Tuning a minibinder against an archaeal antitoxin domain protein

The starting design is a 94-residue minibinder that rests its first and fourth helices against the target, an archaeal antitoxin Xre/MbcA/ParS-like toxin-binding domain-containing protein. All structures and outcomes here come from computation, and no affinity has been measured.

Target: MYIDDLLKQDKFKELDTFLSEEMHKYAGNDLVKQMLKIWESEASARNWFYSKIIALGNKRPYDFCKEGKIKEVSNLLGRIEHGVYS

Starting design: SNLVNLTDKEIEENGVKIVVKVMKGDRSEVARQQIIQVFNFIKKHSDEKRKDAQRLLTDFNKAWDEGDESELFDVLLQMLALFAPVLAPVEAAQ

A model of the two together, with the target as the first chain:
């Protein structure tokens, strides 16, 4: 189940609020803008932010940002945006 | 109100709030026992998910005892994914 499908349910509204606030708190404005540019919606950006990513050693972008490694997440987004994987 | 012994209705109505309060940093024994009761509710109401819920409960207790905050967050998200179908109307019967 995608996390955003879970969060559409009324009983999960408090989790929805918490995860959005945590993302903005730990990612900061610049990374959120960068994610929105690439993923084109907050729901998609948040789904990526809380997903385990192979390029991050199967850790979440959230985990990196909580450890202060925001630059590493930003660098990964830059590689995605500019087609380094192509 | 007995915050340690939750009824099924209380778990249905407040289970997500209990999990979020722990994700926000509540590490009281009352909160721990409330999380355990949400796990037990999943096991009671879903034969399909009982094994996964028990495995996650073991992981929860380990993460809690070790103070492993990243693992605790991960376990609680996984538990909520098991909890959601137990609360939702059954759609497969259509």
């Amino acid at each position: 189940m995608y996390i955003d499908d879970l969060l559409k349910q009324d009983k999960f509204k408090e989790l929805d609020t918490f995860l959005s606030e945590e993302m903005h708190k730990y990612a900061g404005n610049d990374l959120v803008k960068q994610m929105l540019k690439i993923w084109e919606s907050e729901a998609s950006a948040r789904n990526w932010f809380y997903s385990k990513i192979i390029a991050l050693g199967n850790k979440r972008p959230y985990d990196f940002c909580k450890e202060g490694k925001i630059k590493e997440v930003s660098n990964l987004l830059g590689r995605i945006e500019h087609g380094v994987y192509s | 109100s007995n915050l340690v012994n939750l009824t099924d209705k209380e778990i249905e109505e407040n289970g997500v709030k209990i999990v979020v309060k722990v994700m926000k940093g509540d590490r009281s024994e009352v909160a721990r026992q409330q999380i355990i009761q949400v796990f037990n509710f999943i096991k009671k109401h879903s034969d399909e998910k009982r094994k996964d819920a028990q495995r996650l409960l073991t992981d929860f207790n380990k993460a809690w005892d070790e103070g492993d905050e990243s693992e605790l967050f991960d376990v609680l998200l996984q538990m909520l994914a098991l909890f959601a179908p137990v609360l939702a109307p059954v759609e497969a019967a259509q």

From binder helix 1, Val16, Lys17, Val20, Met23 and Lys24 cover the target's Phe12, Glu14, Leu15 and Phe18. From helix 4, Phe73 sits among the target's Leu19, Tyr50, Arg60 and Tyr62, while Leu77, Leu80 and Ala84 line up along its Ile3, Leu15 and Phe12. Binder Ser70 hydrogen-bonds to target Asp63, and binder Asp74 forms salt bridges with target Lys52 and Arg60. Each mutant is made from, and compared with, the best design so far, called the working design.

Can the A84D mutant out-bind the starting design? Prediction: no, it falls short. Ala84, on helix 4, lies against the target's Phe12. Aspartate keeps that contact, but the binder shifts: its Leu80 loses target Phe12, and its Phe73 trades target Leu19 for Phe18. A charged group is probably a poorer neighbor for the aromatic ring than a small methyl.

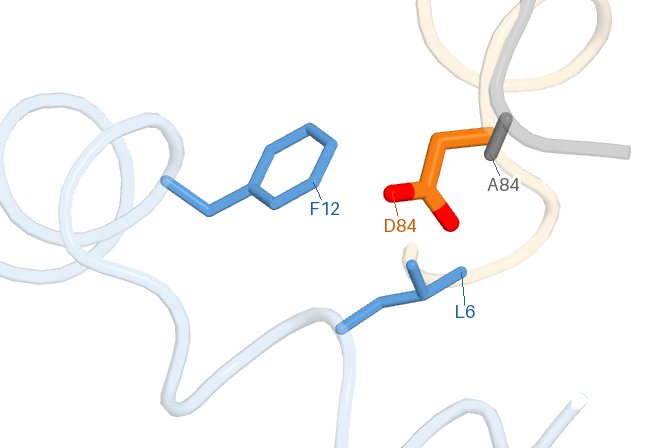
A84D near target Leu6 and Phe12, with the old binder overlaid on the new pose, the old side chain gray, the new one orange and target residues blue. In every panel, a dashed line is a polar contact in that particular model; the discussion ignores those that don't recur across predictions.

Does F73E have less affinity for the target than the working design? Prediction: yes, far less. With glutamate in place of the ring, no reliable bound arrangement emerges. The target's Leu19, Tyr50 and Tyr62 offer a largely hydrophobic surface, where a carboxylate would likely give up water for little return, even with target Arg60 nearby.

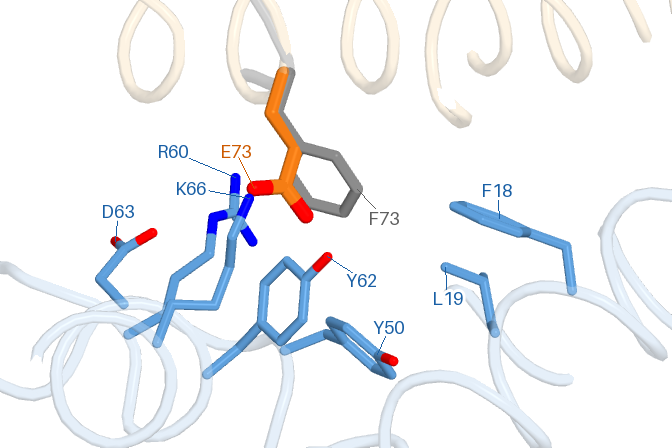
F73E overlaid on the earlier pose, near target Leu19, Tyr50, Arg60 and Tyr62.

Does F73Y+L87P improve, impair or maintain binding? Prediction: it likely impairs it severely. Phe73 gains a hydroxyl, and Leu87, which grazes the target's Lys11 and Phe12 from the end of helix 4, becomes proline. The complex can no longer be modelled with confidence. The hydroxyl may crowd its site or proline may disturb the helix, and this mutant cannot separate the two.

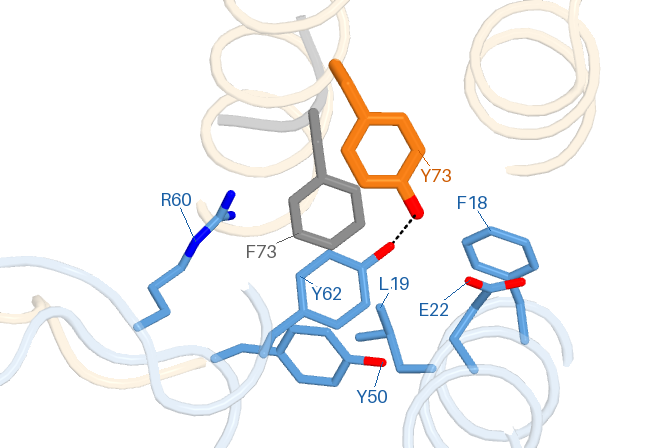
F73Y with target Phe18, Leu19, Tyr50 and Tyr62.

Would A88K strengthen the binder's grip? Prediction: yes, it does. Ala88, in the loop after helix 4, has no lasting contact with the target, whereas lysine just reaches the target's Gln9. A long polar side chain plausibly suits this edge, though so light a touch hardly explains the gain. A88K joins the working design.

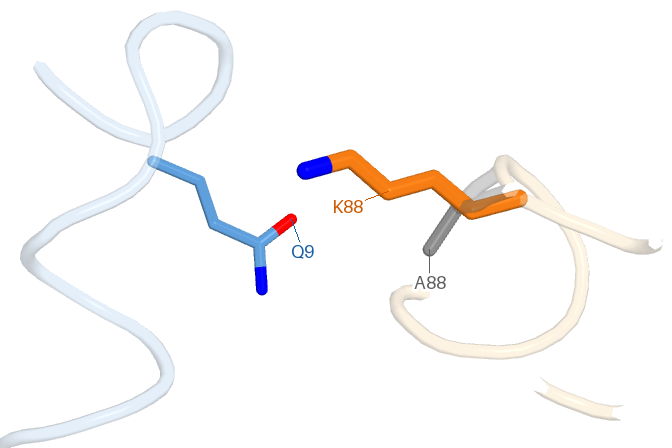
A88K beside target Gln9.

True or false: would F73R favor binding? Prediction: false; it would strongly disfavor it. Phenylalanine's packing against the target's Leu19, Tyr50 and Tyr62 gives way to an uncertain placement of the whole binder. Both charges have now fared badly here, suggesting that the site prefers a nonpolar group.

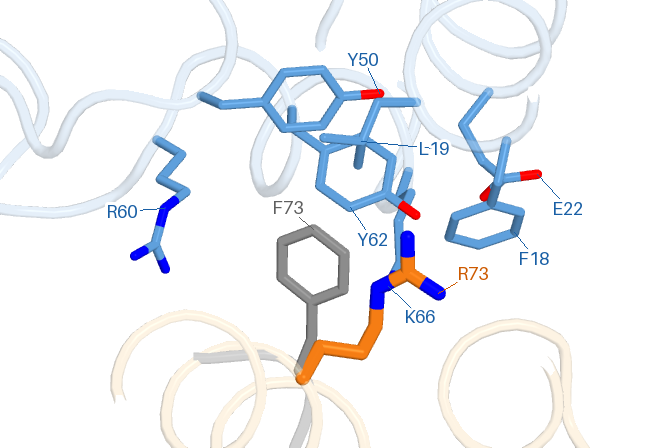
F73R overlaid on the earlier pose, near target Leu19, Tyr50, Arg60 and Tyr62.

What is the expected outcome of D74Y? Prediction: binding is likely much impaired. Asp74, on helix 4, pairs with the target's Lys52 and Arg60, and with tyrosine there the binder finds no convincing position. A bulky neutral ring cannot form those salt bridges, which probably help hold the helix in place.

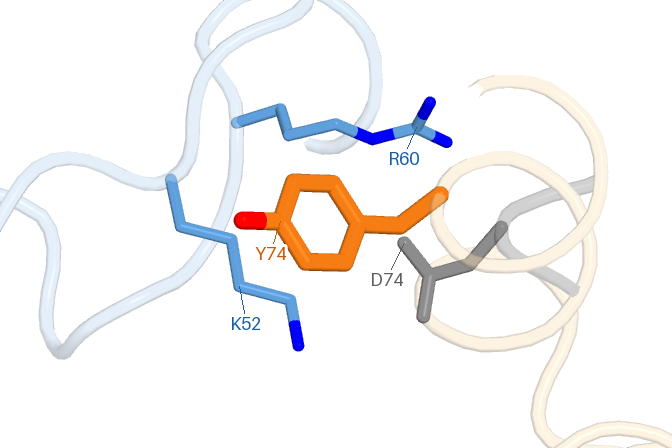
D74Y with target Lys52 and Arg60.

Can T7S out-bind the working design? Prediction: no, it ties. Neither threonine nor serine makes steady contact with the target from this early binder loop, so losing a methyl group seems to matter little. Thr7 stays.

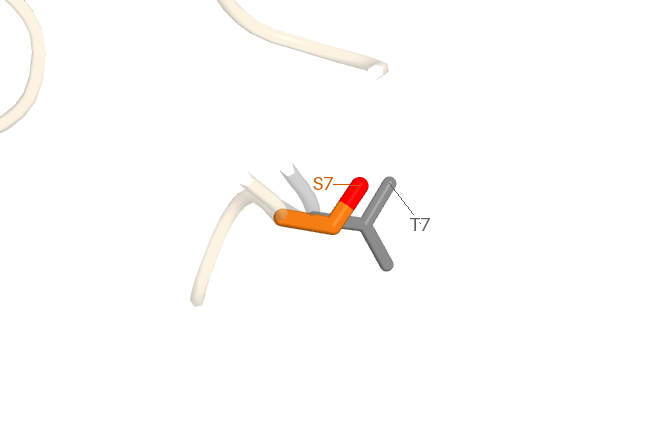
T7S, with no target residue close enough to draw.

Does A84R+L87P hold the target less tightly than the working design? Prediction: yes, it does. Arg84 still lies against the target's Phe12 and adds a salt bridge to its Asp16. Pro87 exchanges leucine's light touch on target Lys11 and Phe12 for a backbone hydrogen bond to target Asn47. The binder also moves: its Phe73 picks up target Phe18 and its Leu77 target Tyr50, while its Lys17 leaves target Glu14. New polar bonds apparently do not make up for the changed seating, and either mutation could be responsible.

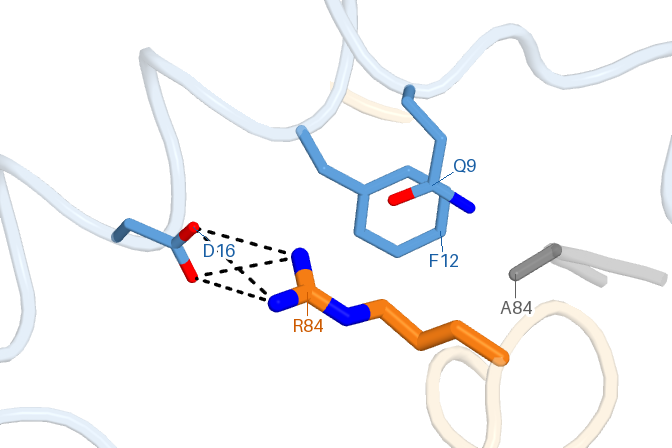
A84R near target Gln9, Phe12 and Asp16, with the old binder overlaid on the new pose.

Is Q37K likely to improve, impair or maintain binding? Prediction: it likely maintains it. Position 37 is on binder helix 2 and has no stable target contact as either glutamine or lysine, so the added charge presumably has nothing to act on. Gln37 stays.

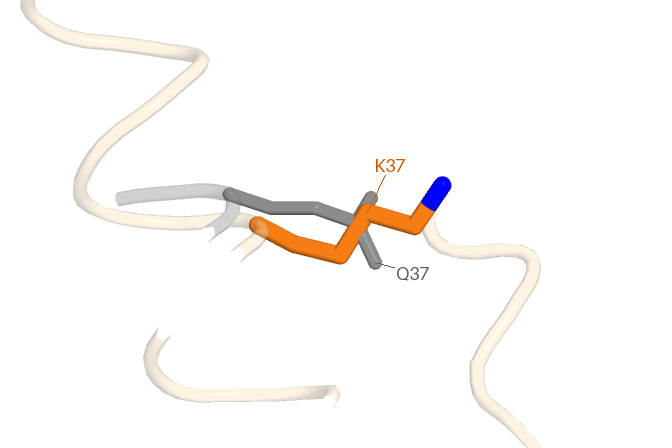
Q37K, with no target residue in drawing range.

Would L87R tighten the grip on the target? Prediction: no, it weakens it greatly. Leu87 only brushes the target's Lys11 and Phe12, yet arginine leaves the binder without a dependable docking position. Repulsion from Lys11 may contribute, but the slight original contact does not account for so large a loss.

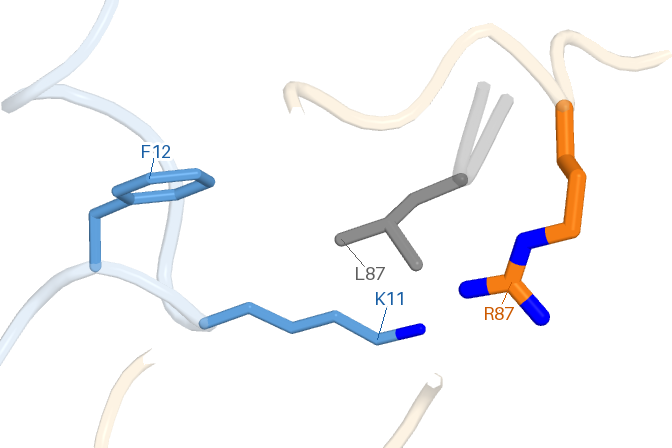
L87R overlaid on the earlier pose, beside target Lys11 and Phe12.

Is it true that S70T+A81Q would favor binding? Prediction: true. Both positions are on helix 4. Threonine replaces serine's hydrogen bond to the target's Asp63 with a faint contact. Ala81 only skims the target's Leu6, while the longer glutamine also brushes its Met1 and Tyr2. The extra reach may help, but the credit belongs to the pair, and both mutations enter the working design.

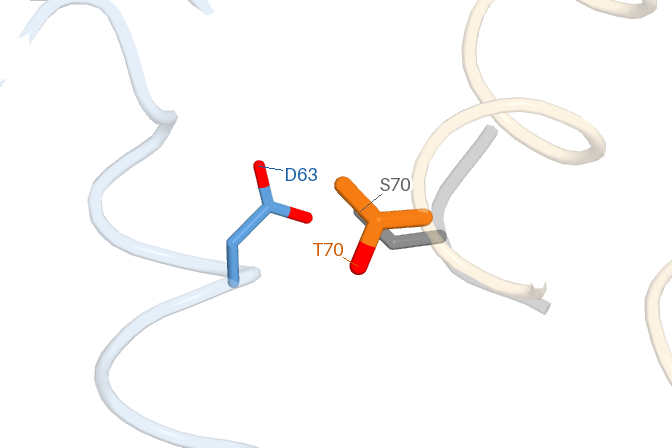
S70T beside target Asp63.

How should K24L+F73Y compare with the working design? Prediction: binding is likely far weaker. Lys24, on helix 1, loses the long side chain that lies across the target's Phe18, and Phe73 again gains a hydroxyl near the target's Leu19, Tyr50 and Tyr62. No trustworthy complex results. Tyr73 has now appeared in two large losses, which makes it suspect, although neither tests it alone.

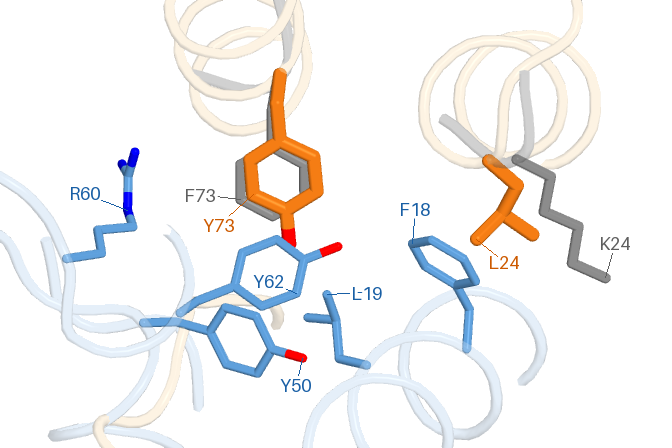
K24L+F73Y overlaid on the earlier pose, near target Phe18, Leu19, Tyr50 and Tyr62.

Can T70M+F73P out-bind the working design? Prediction: no, it falls far short. Methionine adds length where Thr70 lightly meets the target's Asp63, and proline removes the ring that packs against its Leu19, Tyr50, Arg60 and Tyr62. The binder's placement becomes unreliable. Proline lacks a backbone NH and could also bend helix 4, but methionine's share of the loss is unknown.

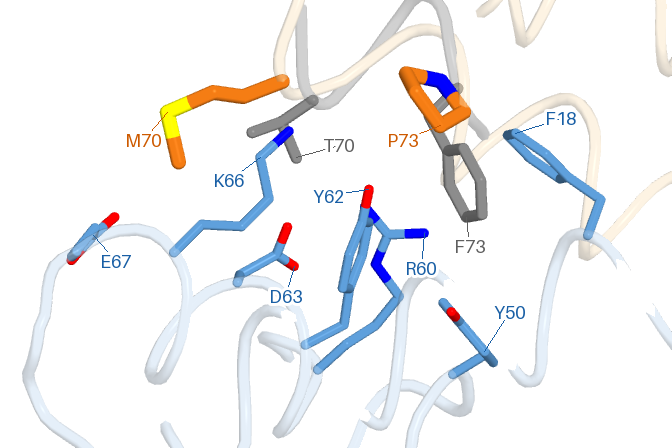
T70M+F73P with target Tyr50, Arg60, Tyr62 and Asp63.

Does M23R retain less affinity than the working design? Prediction: yes, much less. Met23, on helix 1, nestles against the target's Leu15 and Phe18. With arginine, no clear binding mode remains, probably because this greasy patch accommodates a flexible nonpolar chain much more readily than a charge.

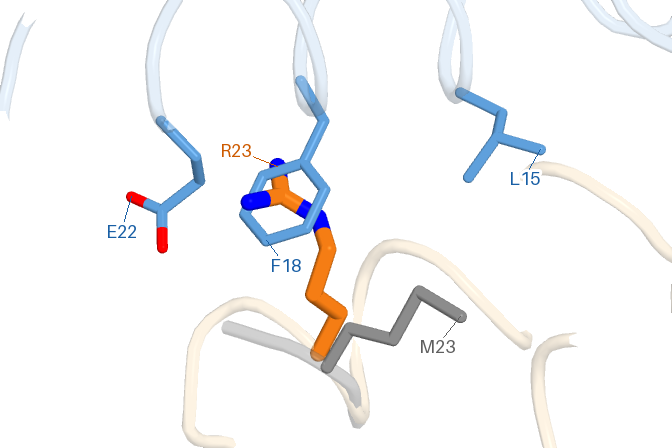
M23R overlaid on the earlier pose, near target Leu15, Phe18 and Glu22.

Should Q81F improve, impair or maintain binding? Prediction: it likely improves it. Where Gln81 only grazes the target's Met1, Tyr2 and Leu6, phenylalanine packs against them and against its Ile3 as well. The target's N-terminus forms a hydrophobic patch, and a broad ring seems to cover it better than a polar amide. Q81F is carried forward.

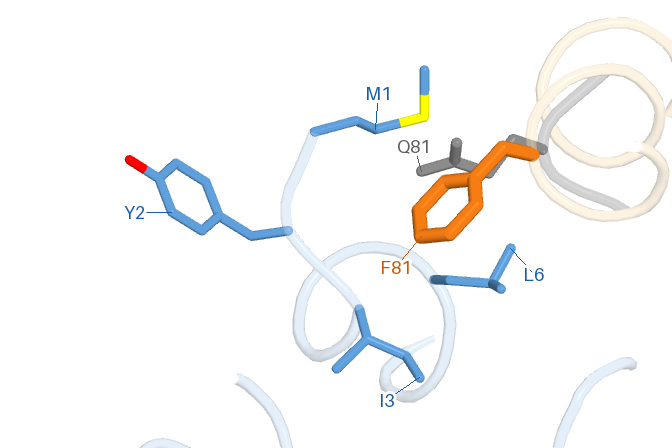
Q81F with target Met1, Tyr2, Ile3 and Leu6.

Would V75I+F81Q strengthen the binder's hold? Prediction: no, it loosens it. Position 75, on helix 4, makes no regular target contact as valine or isoleucine. Glutamine at 81 packs only against the target's Met1, giving up its Tyr2, Ile3 and Leu6. That is the likelier cause, since the opposite swap helps on its own.

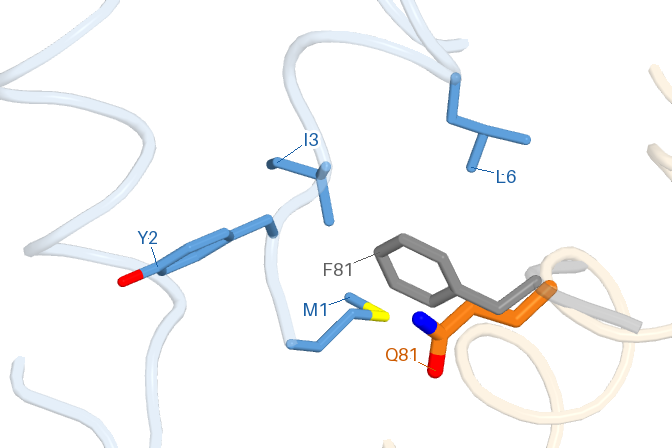
F81Q with target Met1, Tyr2, Ile3 and Leu6.

True or false: would K17R+F73I favor binding? Prediction: false; it would sharply disfavor it. Arginine keeps the charge of Lys17, which rests on the target's Glu14, and isoleucine keeps position 73 nonpolar beside the target's Leu19, Tyr50 and Tyr62. Even so, the modelled complex is uncertain. A branched side chain may be a poor substitute for a flat ring, though Arg17 could also be at fault.

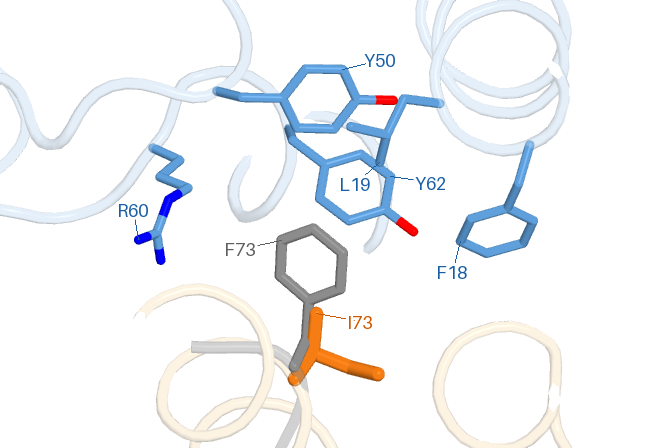
F73I overlaid on the earlier pose, near target Leu19, Tyr50, Arg60 and Tyr62.

What outcome is expected for V20A+F81Q? Prediction: binding is likely much worse than in the working design. Val20 sits among the target's Glu14, Leu15 and Phe18, and Phe81 covers its N-terminal patch. With both replaced, the binder has no credible bound position. The loss exceeds that of V75I+F81Q, hinting that alanine leaves a gap under helix 1, but V20A is never tested alone.

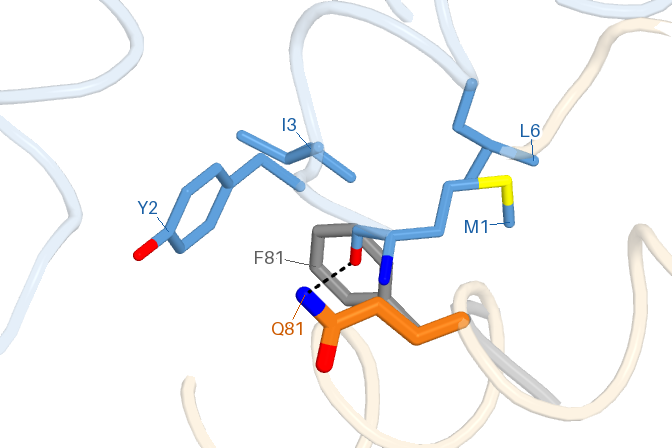
F81Q near target Met1, Tyr2, Ile3 and Leu6.

The best design overall carries S70T+A81F+A88K, with position 81 reached by way of glutamine. It is predicted to bind far better than the start, with a confidently modelled interface in which its Thr70 packs against target Asp63 and its Leu87 against target Phe12.

Final design: SNLVNLTDKEIEENGVKIVVKVMKGDRSEVARQQIIQVFNFIKKHSDEKRKDAQRLLTDFNKAWDEGDETELFDVLLQMLFLFAPVLKPVEAAQ

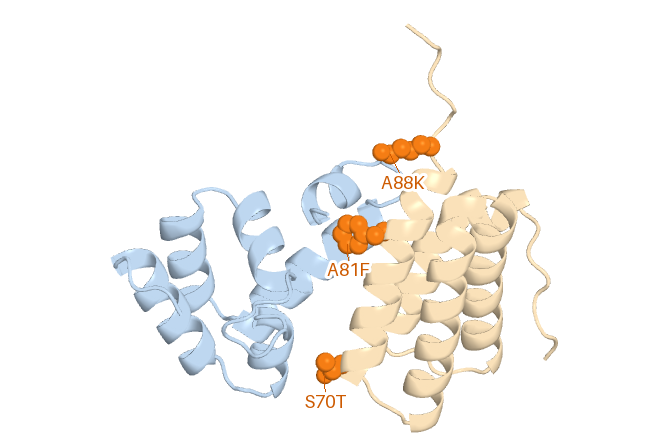
The final complex, with the target pale blue, the binder pale orange and the side chains that differ from the start as orange spheres.

For this target, the predictions favor broad nonpolar packing beside a well-placed negative charge. On binder helix 4, that means phenylalanine at 73 against the target's Leu19, Tyr50 and Tyr62, aspartate at 74 for its Lys52 and Arg60, and phenylalanine at 81 over its N-terminus. Binder Leu77 and Leu80, never varied, complete that face. On helix 1, the predictions favor keeping Met23, and probably Val20, against the target's Leu15 and Phe18.

Around the binder's edges, they favor a small Ala84 and a nonpolar Leu87 beside the target's Phe12, with lysine at 88 near its Gln9. Thr70 is supported only as part of a pair, and the mutations at binder positions 7 and 37 offer no predicted gain. The changes to avoid are replacing Phe73, removing the charge at 74, and putting charged side chains at 23, 84 or 87, where the binder meets the target's hydrophobic residues.